User: A phenylalanine sits between aspartates in a loop of my target, a Peptidase S24/S26A/S26B/S26C domain-containing protein from Bacillales. The binder is a nanobody, and both chains are numbered sequentially.

Target: MGKREVAIVGKGFTKDFFDVDAFDCDLHKYPMLCVDKSHSAIIAFELADMGLSQMGLKPGDYLLFSDFCTDSVHNKIILVRMEDRYIIRLAKAISPDTSIVGTPGDIYPSMVLPSENIRIIGVMSGFIKPHDNLEILPGGDL

Starting binder: QVQLVESGGGLVQAEGSLRLSCLVSGDFSRAYELGWYRQAPGKQREFVARILILERIDYADSVRGRFTISKDNSKKTLYLQMGSLQPEDTAVYYCRLLDDGDYWGQGTQVTVSS

Expert: Every structure and outcome here is a model's prediction, untested by experiment. The starting binder has no reliable pose, so its residues have no contacts to describe. Each mutant is built on the best design so far, the incumbent, and compared with it.

User: If the binder carries glycine in place of Ser29, isoleucine in place of Arg30 (both CDR1) and aspartate in place of Arg56 (CDR2), is stronger binding predicted?

Expert: No, predicted binding stays about the same. The mutant also lacks a dependable pose, and the start remains the incumbent.

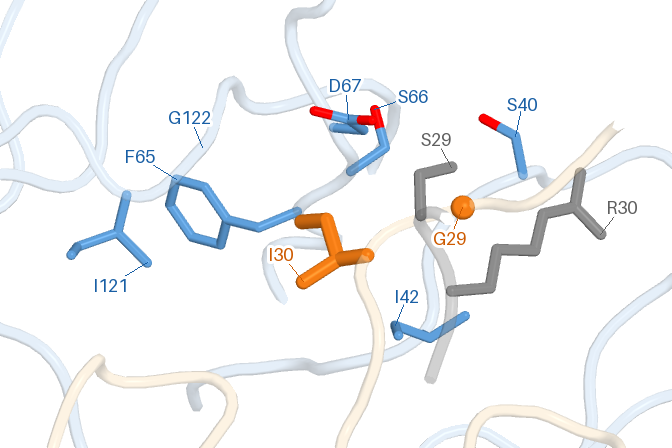
Binder Ile30 and Gly29 near target Ser40, Ile42 and Asp67, with old side chains gray, new ones orange and target residues blue. The close-ups each come from a single predicted structure, whose polar contacts are dashed; a bond that most other predictions lack is treated as absent in the text.

User: If we swap in isoleucine in place of Tyr32 (CDR1) and valine in place of Ile53 (CDR2), does the modelled hold change?

Expert: Not really; it is predicted to be much as before. These smaller hydrophobic side chains yield no settled pose, and neither is kept.

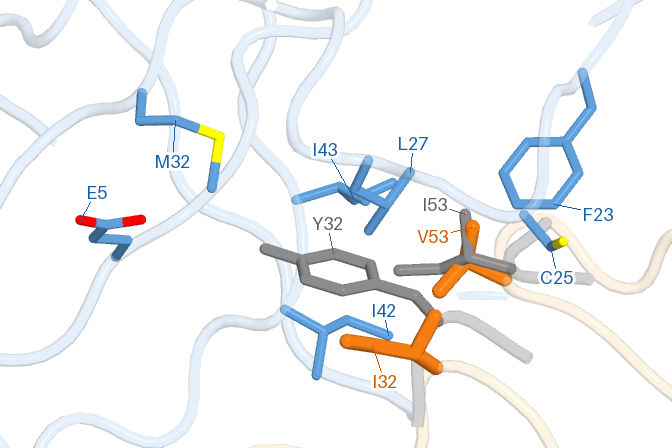
Binder Ile32 and Val53 near target Phe23, Leu27, Ile42 and Ile43.

User: Do lysine in place of Tyr32, aspartate in place of Leu52 (CDR2) and phenylalanine in place of Ile53 do anything to predicted binding?

Expert: Yes, they greatly strengthen it in the model, and this mutant becomes the incumbent. A clear pose appears, with binder Phe53 against target Ile42, Ile43, Ser66, Asp67 and Ile121. Binder Lys32 touches target Ile42 and hydrogen-bonds to the Glu5 backbone, despite the like charge of nearby Arg4. Binder Asp52 meets target Phe23. A broad ring plausibly suits the isoleucine patch, though the mutations share the credit.

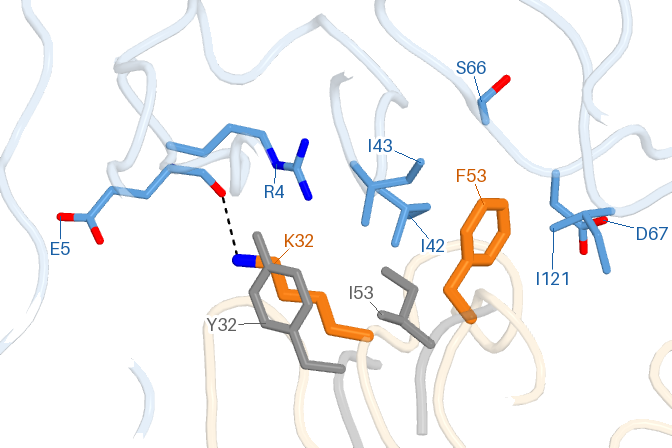
Binder Phe53 and Lys32 with target Arg4, Glu5, Ile42, Ile43 and Ile121.

User: If the binder carries valine in place of Phe53, the ring on that isoleucine patch, is stronger binding expected?

Expert: No, predicted binding weakens sharply, so Phe53 stays. Valine reaches only target Leu27 and Ile43, while binder Leu54 loses its backbone hydrogen bond to target Arg81. Valine is probably too short to span the patch.

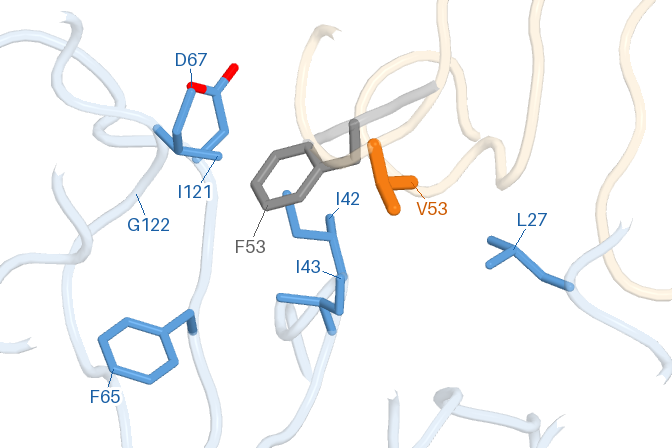
Binder Val53 in place of Phe53, near target Leu27, Ile42, Ile43 and Ile121.

User: Binder Asp52 touches target Phe23. Binder Leu54, in CDR2, rests on target Phe45 and Tyr86, its backbone hydrogen-bonding to Arg81 and Tyr86. With glutamate in place of Asp52 and glycine in place of Leu54, does the modelled hold change?

Expert: Yes, it is predicted to loosen greatly, and both are dropped. The pose shifts, Glu52 finds no lasting partner, and Gly54 keeps only the bond to target Arg81. Losing leucine's hydrophobic packing is a likely cost, but glutamate may contribute.

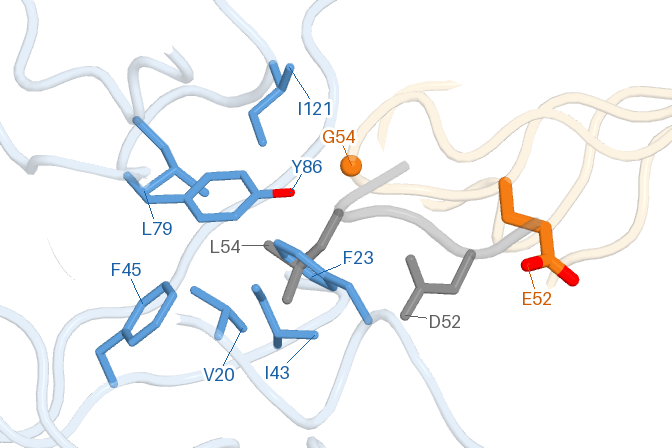
Binder Gly54 and Glu52 near target Phe23, Phe45 and Tyr86.

User: Binder Arg50, in CDR2, lies against target Phe23. Does glutamate in place of Arg50 do anything to predicted binding?

Expert: Yes, it weakens it severely in the model, leaving no trustworthy pose. Target Phe23 sits in an acidic loop with Asp21 and Asp24, which probably welcomes a positive charge and repels a negative one. Arg50 stays.

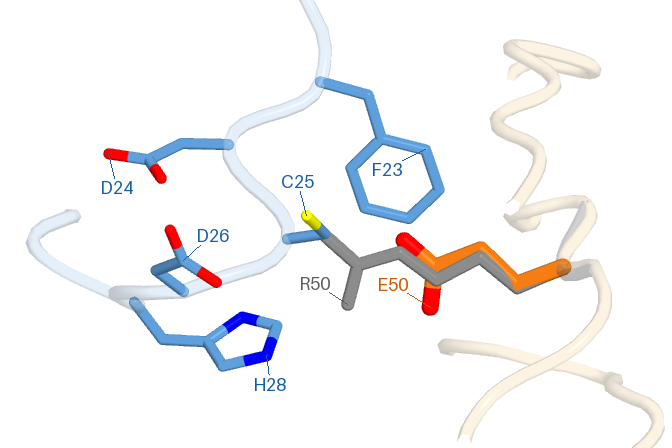
Binder Glu50, overlaid on the incumbent's pose, near target Phe23, Asp24 and Asp26.

User: Binder Arg56 also touches target Phe23, and hydrogen-bonds to Tyr30 and the Asp21 backbone. If the binder carries lysine in place of Arg56, is stronger binding predicted?

Expert: No, predicted binding weakens instead, so arginine stays. Lysine lies against target Val20 and Tyr86 without those hydrogen bonds. Charge alone seems insufficient: arginine's flat, branched tip can bridge partners that a single amine may not.

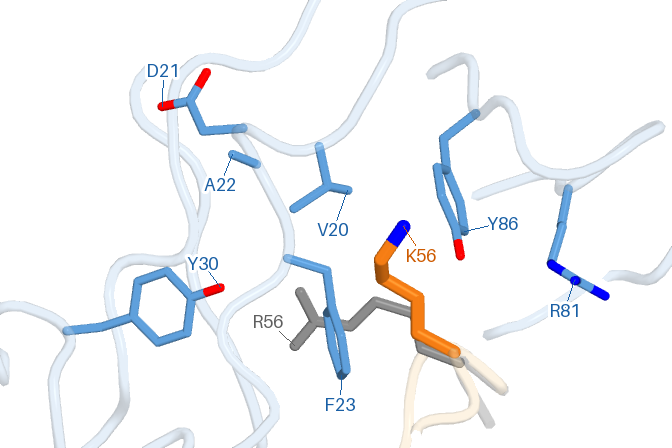
Binder Lys56 in place of Arg56, near target Val20, Asp21, Phe23 and Tyr30.

User: Binder Lys32 contacts target Glu5 and Ile42, binder Glu33 touches target Phe23, and CDR3's Asp100 forms a salt bridge with target Arg4. With threonine in place of Lys32, aspartate in place of Glu33 and tyrosine in place of Asp100, does the modelled hold change?

Expert: Yes, it is predicted to fall steeply, and none is kept. No reliable pose remains. Shorter side chains and the missing salt bridge could each be responsible.

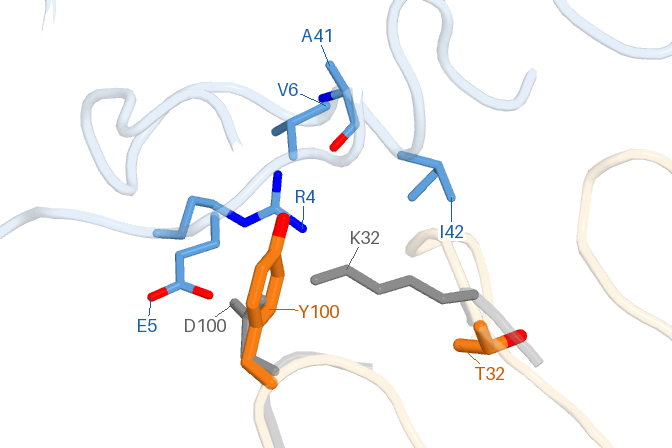
Binder Tyr100 and Thr32, overlaid on the incumbent's pose, near target Arg4, Glu5 and Ile42.

User: Does phenylalanine in place of Leu54, which rests on target Phe45 and Tyr86, do anything to predicted binding?

Expert: Yes, it weakens it in the model, so leucine stays. The ring adds contacts with target Val20, Phe23, Ile43 and Leu79, but the backbone bond to Arg81 disappears. Binder Lys32 and Arg56 also lose their bonds to target Glu5 and Tyr30, respectively. The extra bulk may push polar partners out of alignment.

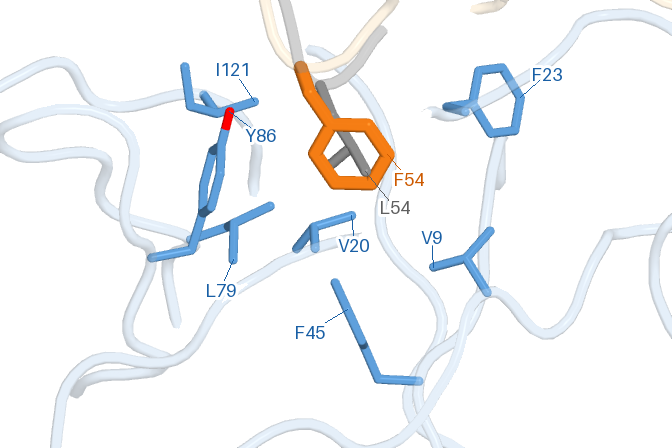
Binder Phe54 in place of Leu54, among target Val20, Phe45, Leu79 and Tyr86.

User: Binder Arg30 is near target Arg4, binder Arg50 on target Phe23, and binder Phe53 on the isoleucine patch. With glycine in place of Arg30, lysine in place of Arg50 and tryptophan in place of Phe53, is stronger binding expected?

Expert: No, predicted binding stays about level, and the incumbent stands. Trp53 covers the patch, adds target Phe65 and Gly122, and hydrogen-bonds to Asp67, as does the binder's Gly30 backbone. Binder Lys50 still touches target Phe23. Another aromatic and another positive charge seem tolerable, though gains and losses could be cancelling.

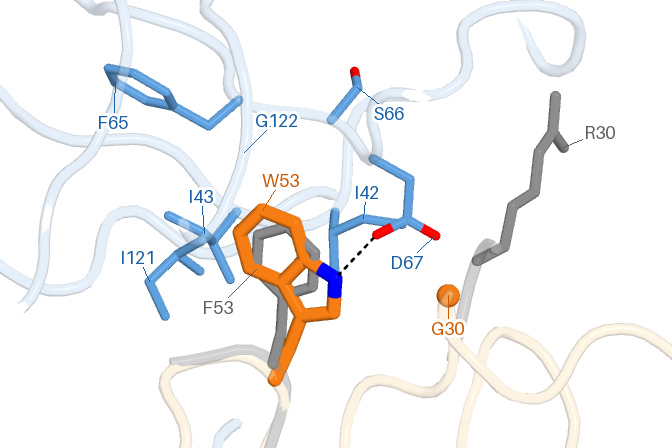
Binder Trp53 and Gly30 near target Ile42, Phe65, Asp67 and Ile121.

User: Binder Phe28, in CDR1, has no lasting target contact, while Asp58, in CDR2, touches target Phe23. With methionine in place of Phe28 and lysine in place of Asp58, does the modelled hold change?

Expert: Yes, it is predicted to hold on better, making this the incumbent. Neither new residue contacts the target steadily, though binder Arg30 now packs against target Arg4 and binder Lys32 against target Leu27. Trading a negative charge for a positive one near the acidic loop may help, but neither mutation is tried alone.

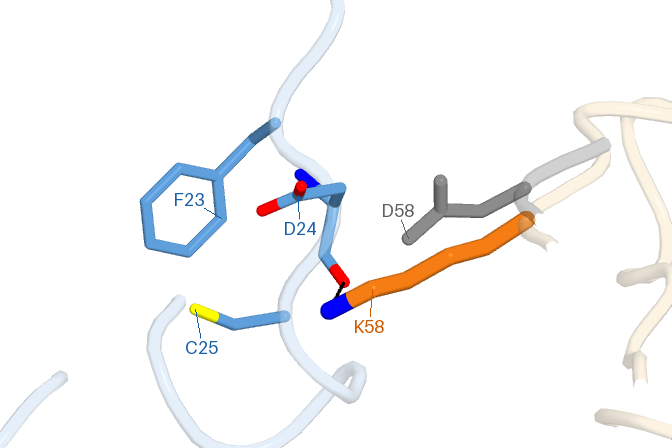
Binder Lys58 in place of Asp58, near target Phe23, Asp24 and Cys25.

User: Binder Arg50 now touches target Cys25. Binder Leu54 rests on target Ile43 and Tyr86, with both backbone bonds intact. Do lysine in place of Arg50 and arginine in place of Leu54 do anything to predicted binding?

Expert: Yes, they weaken it greatly in the model, and both are dropped. The pose becomes uncertain. Since Lys50 appears in an earlier neutral mutant, the likelier cause is Arg54 bringing a charge into hydrophobic surroundings.

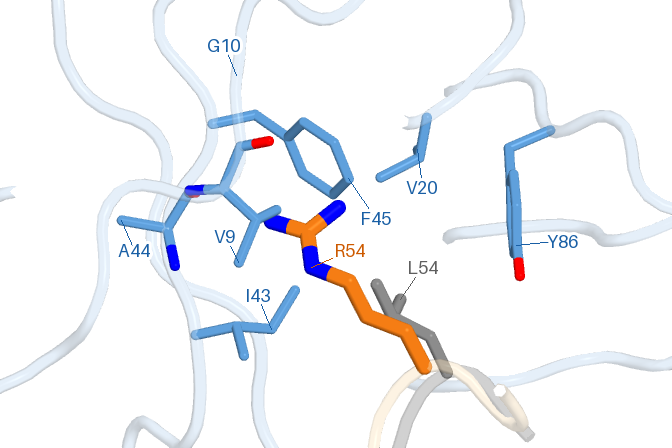
Binder Arg54, overlaid on the incumbent's pose, near target Val20, Ile43, Phe45 and Tyr86.

User: Binder Arg30 lies against target Arg4 and hydrogen-bonds to the backbone of Lys37 and His39. If the binder carries tryptophan in place of Arg30, is stronger binding predicted?

Expert: No, predicted binding weakens sharply, so Arg30 stays. Tryptophan touches target Arg4, Ser40 and Ile42 but makes neither hydrogen bond. Because an earlier mutant with glycine here breaks even, awkward bulk may matter alongside the lost bonds.

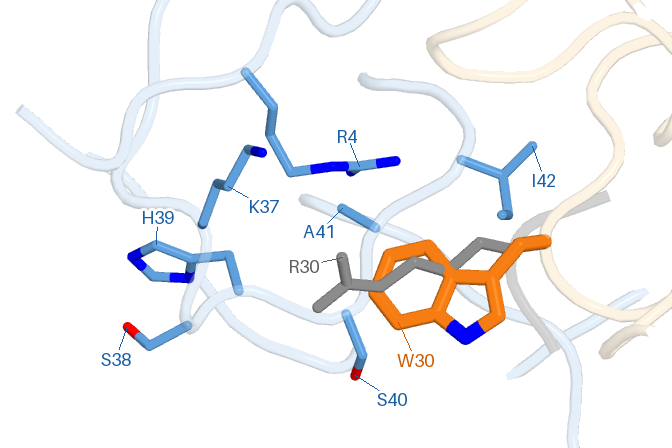
Binder Trp30 in place of Arg30, near target Arg4, Lys37, His39 and Ile42.

User: Binder Phe53 covers the isoleucine patch, and Lys58 has no steady partner. With isoleucine in place of Phe53 and asparagine in place of Lys58, does the modelled hold change?

Expert: Yes, it is predicted to loosen greatly, and neither is kept. As in the starting binder, which also has Ile53, no clear pose emerges. The missing ring is the main suspect, though Asn58 may contribute.

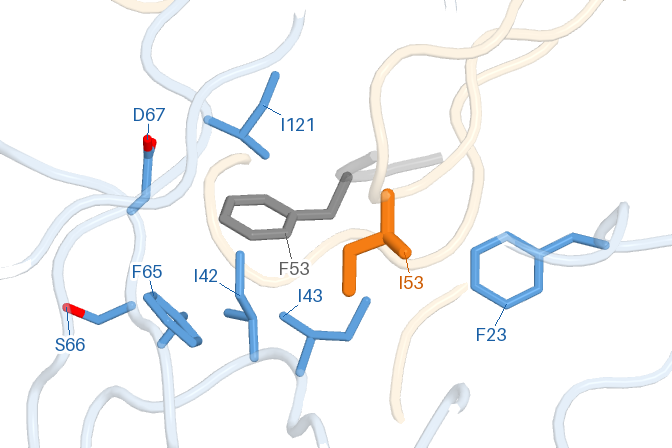
Binder Ile53 in place of Phe53, near target Ile42, Ile43 and Ile121.

User: On the present incumbent, does valine in place of Phe53, over that same patch, do anything to predicted binding?

Expert: Yes, it again weakens it greatly in the model, and is dropped. Valine touches only target Ile43, and binder Leu54 again loses its bond to target Arg81. The ring seems to help seat its neighbours too.

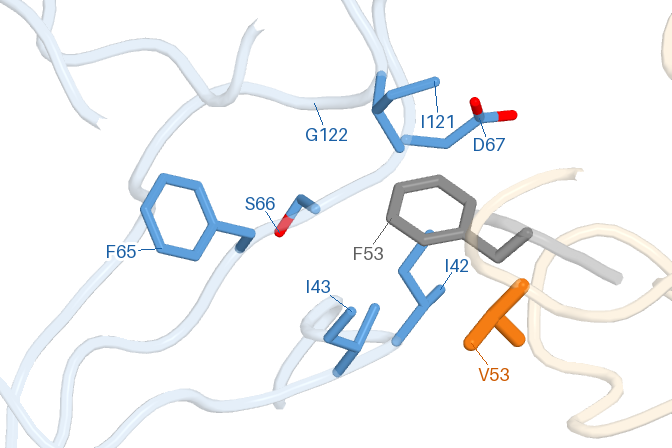
Binder Val53 near target Ile42, Ile43, Asp67 and Ile121.

User: Binder Arg30 and Lys32 hydrogen-bond to the target's backbone, and Leu54 rests on target Ile43 and Tyr86. With tyrosine in place of Arg30, histidine in place of Lys32 and phenylalanine in place of Leu54, is stronger binding expected?

Expert: No, predicted binding weakens instead, and the incumbent stands. Tyr30 touches target Ser40 and Ile42, and His32 only Leu27, both without hydrogen bonds. Phe54 spreads across more hydrophobic residues but loses the bond to target Arg81. Added packing apparently fails to repay the lost bonds.

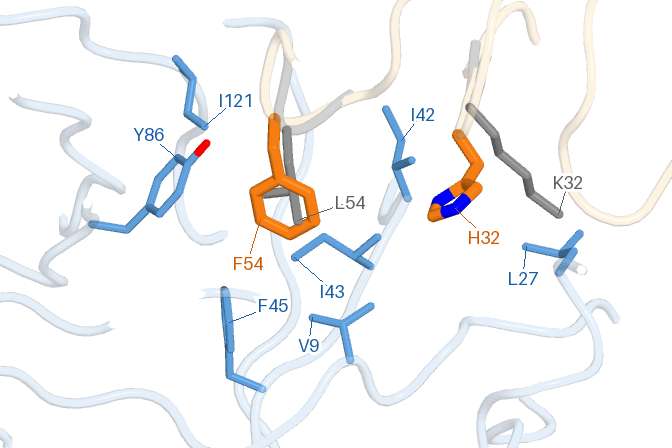
Binder Phe54 and His32 near target Leu27, Ile43, Phe45 and Tyr86.

User: Binder Gly101, in CDR3, makes no lasting target contact. With aspartate in place of Gly101, does the modelled hold change?

Expert: Yes, it is predicted to hold on better, and this mutant becomes the incumbent. Asp101 has no steady target partner either, so the contacts do not explain the gain.

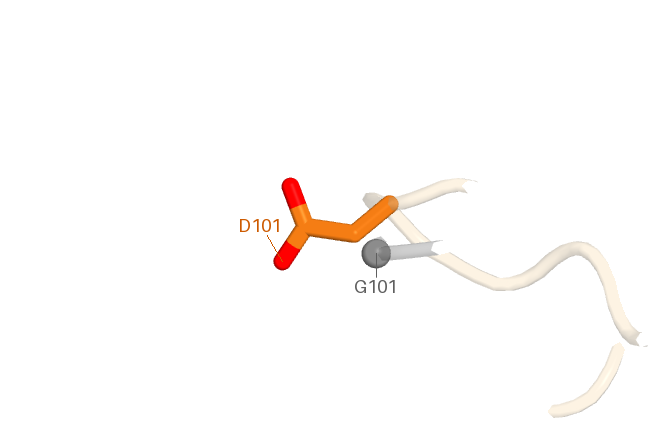
Binder Asp101 in place of Gly101, with no target residue close enough to draw.

User: Binder Arg30 bonds to the backbone of target Lys37, Ser38 and His39, binder Arg50 touches target Phe23, and binder Phe53 covers the isoleucine patch. Do alanine in place of Arg30, lysine in place of Arg50 and leucine in place of Phe53 do anything to predicted binding?

Expert: Yes, they weaken it severely in the model, and none is kept. The pose shifts: Ala30 only grazes target Ile42, Lys50 stays on Phe23, and Leu53 leaves the patch for Leu27. The neutral mutant with Gly30, Lys50 and Trp53 suggests that losing the aromatic ring is the larger problem.

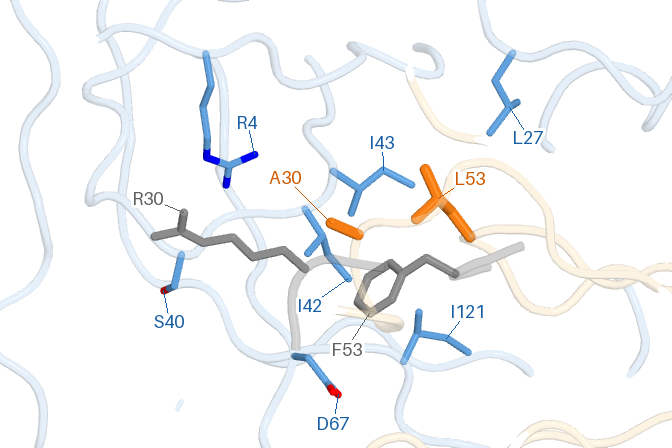
Binder Leu53 and Ala30 near target Leu27, Ile42, Ile43 and Ile121.

User: Which design comes out best overall?

Expert: The one carrying Met28, Lys32, Asp52, Phe53, Lys58 and Asp101. It has a confidently modelled interface and is predicted to bind far better than the start.

Its sequence: QVQLVESGGGLVQAEGSLRLSCLVSGDMSRAKELGWYRQAPGKQREFVARIDFLERIKYADSVRGRFTISKDNSKKTLYLQMGSLQPEDTAVYYCRLLDDDDYWGQGTQVTVSS

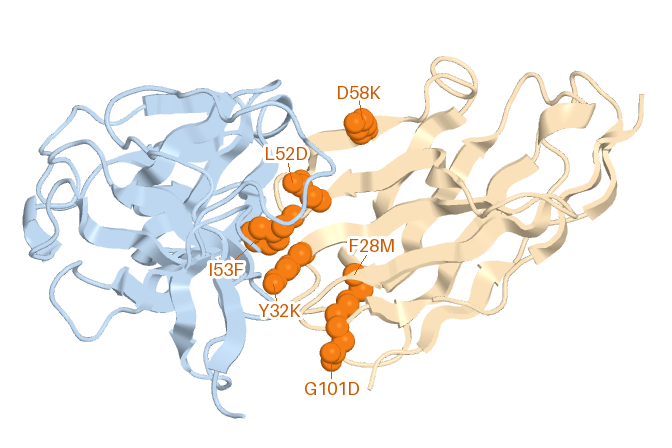
The whole final complex, target pale blue and binder pale orange, with side chains that differ from the start as orange spheres.

User: What does this target want from a binder?

Expert: The predictions favor an interface centred on CDR2. Binder position 53 wants an aromatic ring across target Ile42, Ile43 and Ile121, with phenylalanine best supported. Position 54 suits leucine against target Phe45 and Tyr86, its backbone bonded to Arg81 and Tyr86. Around target Phe23, the model favors a positive charge at binder position 50 and arginine at 56.

At the edges, binder Arg30 and Lys32 hydrogen-bond to the target's backbone, while binder Glu55 and Asp100 form salt bridges with target Arg119 and Arg4, respectively, although those bridges are never probed alone. Binder Asp101, and Met28 with Lys58, are favored without steady contacts.

The predictions argue against aliphatic side chains at binder position 53, glutamate at 50, lysine at 56, bulky aromatics at 30 or 54, and probably glycine or arginine at 54. Extra packing tends to be a poor trade when it costs hydrogen bonds.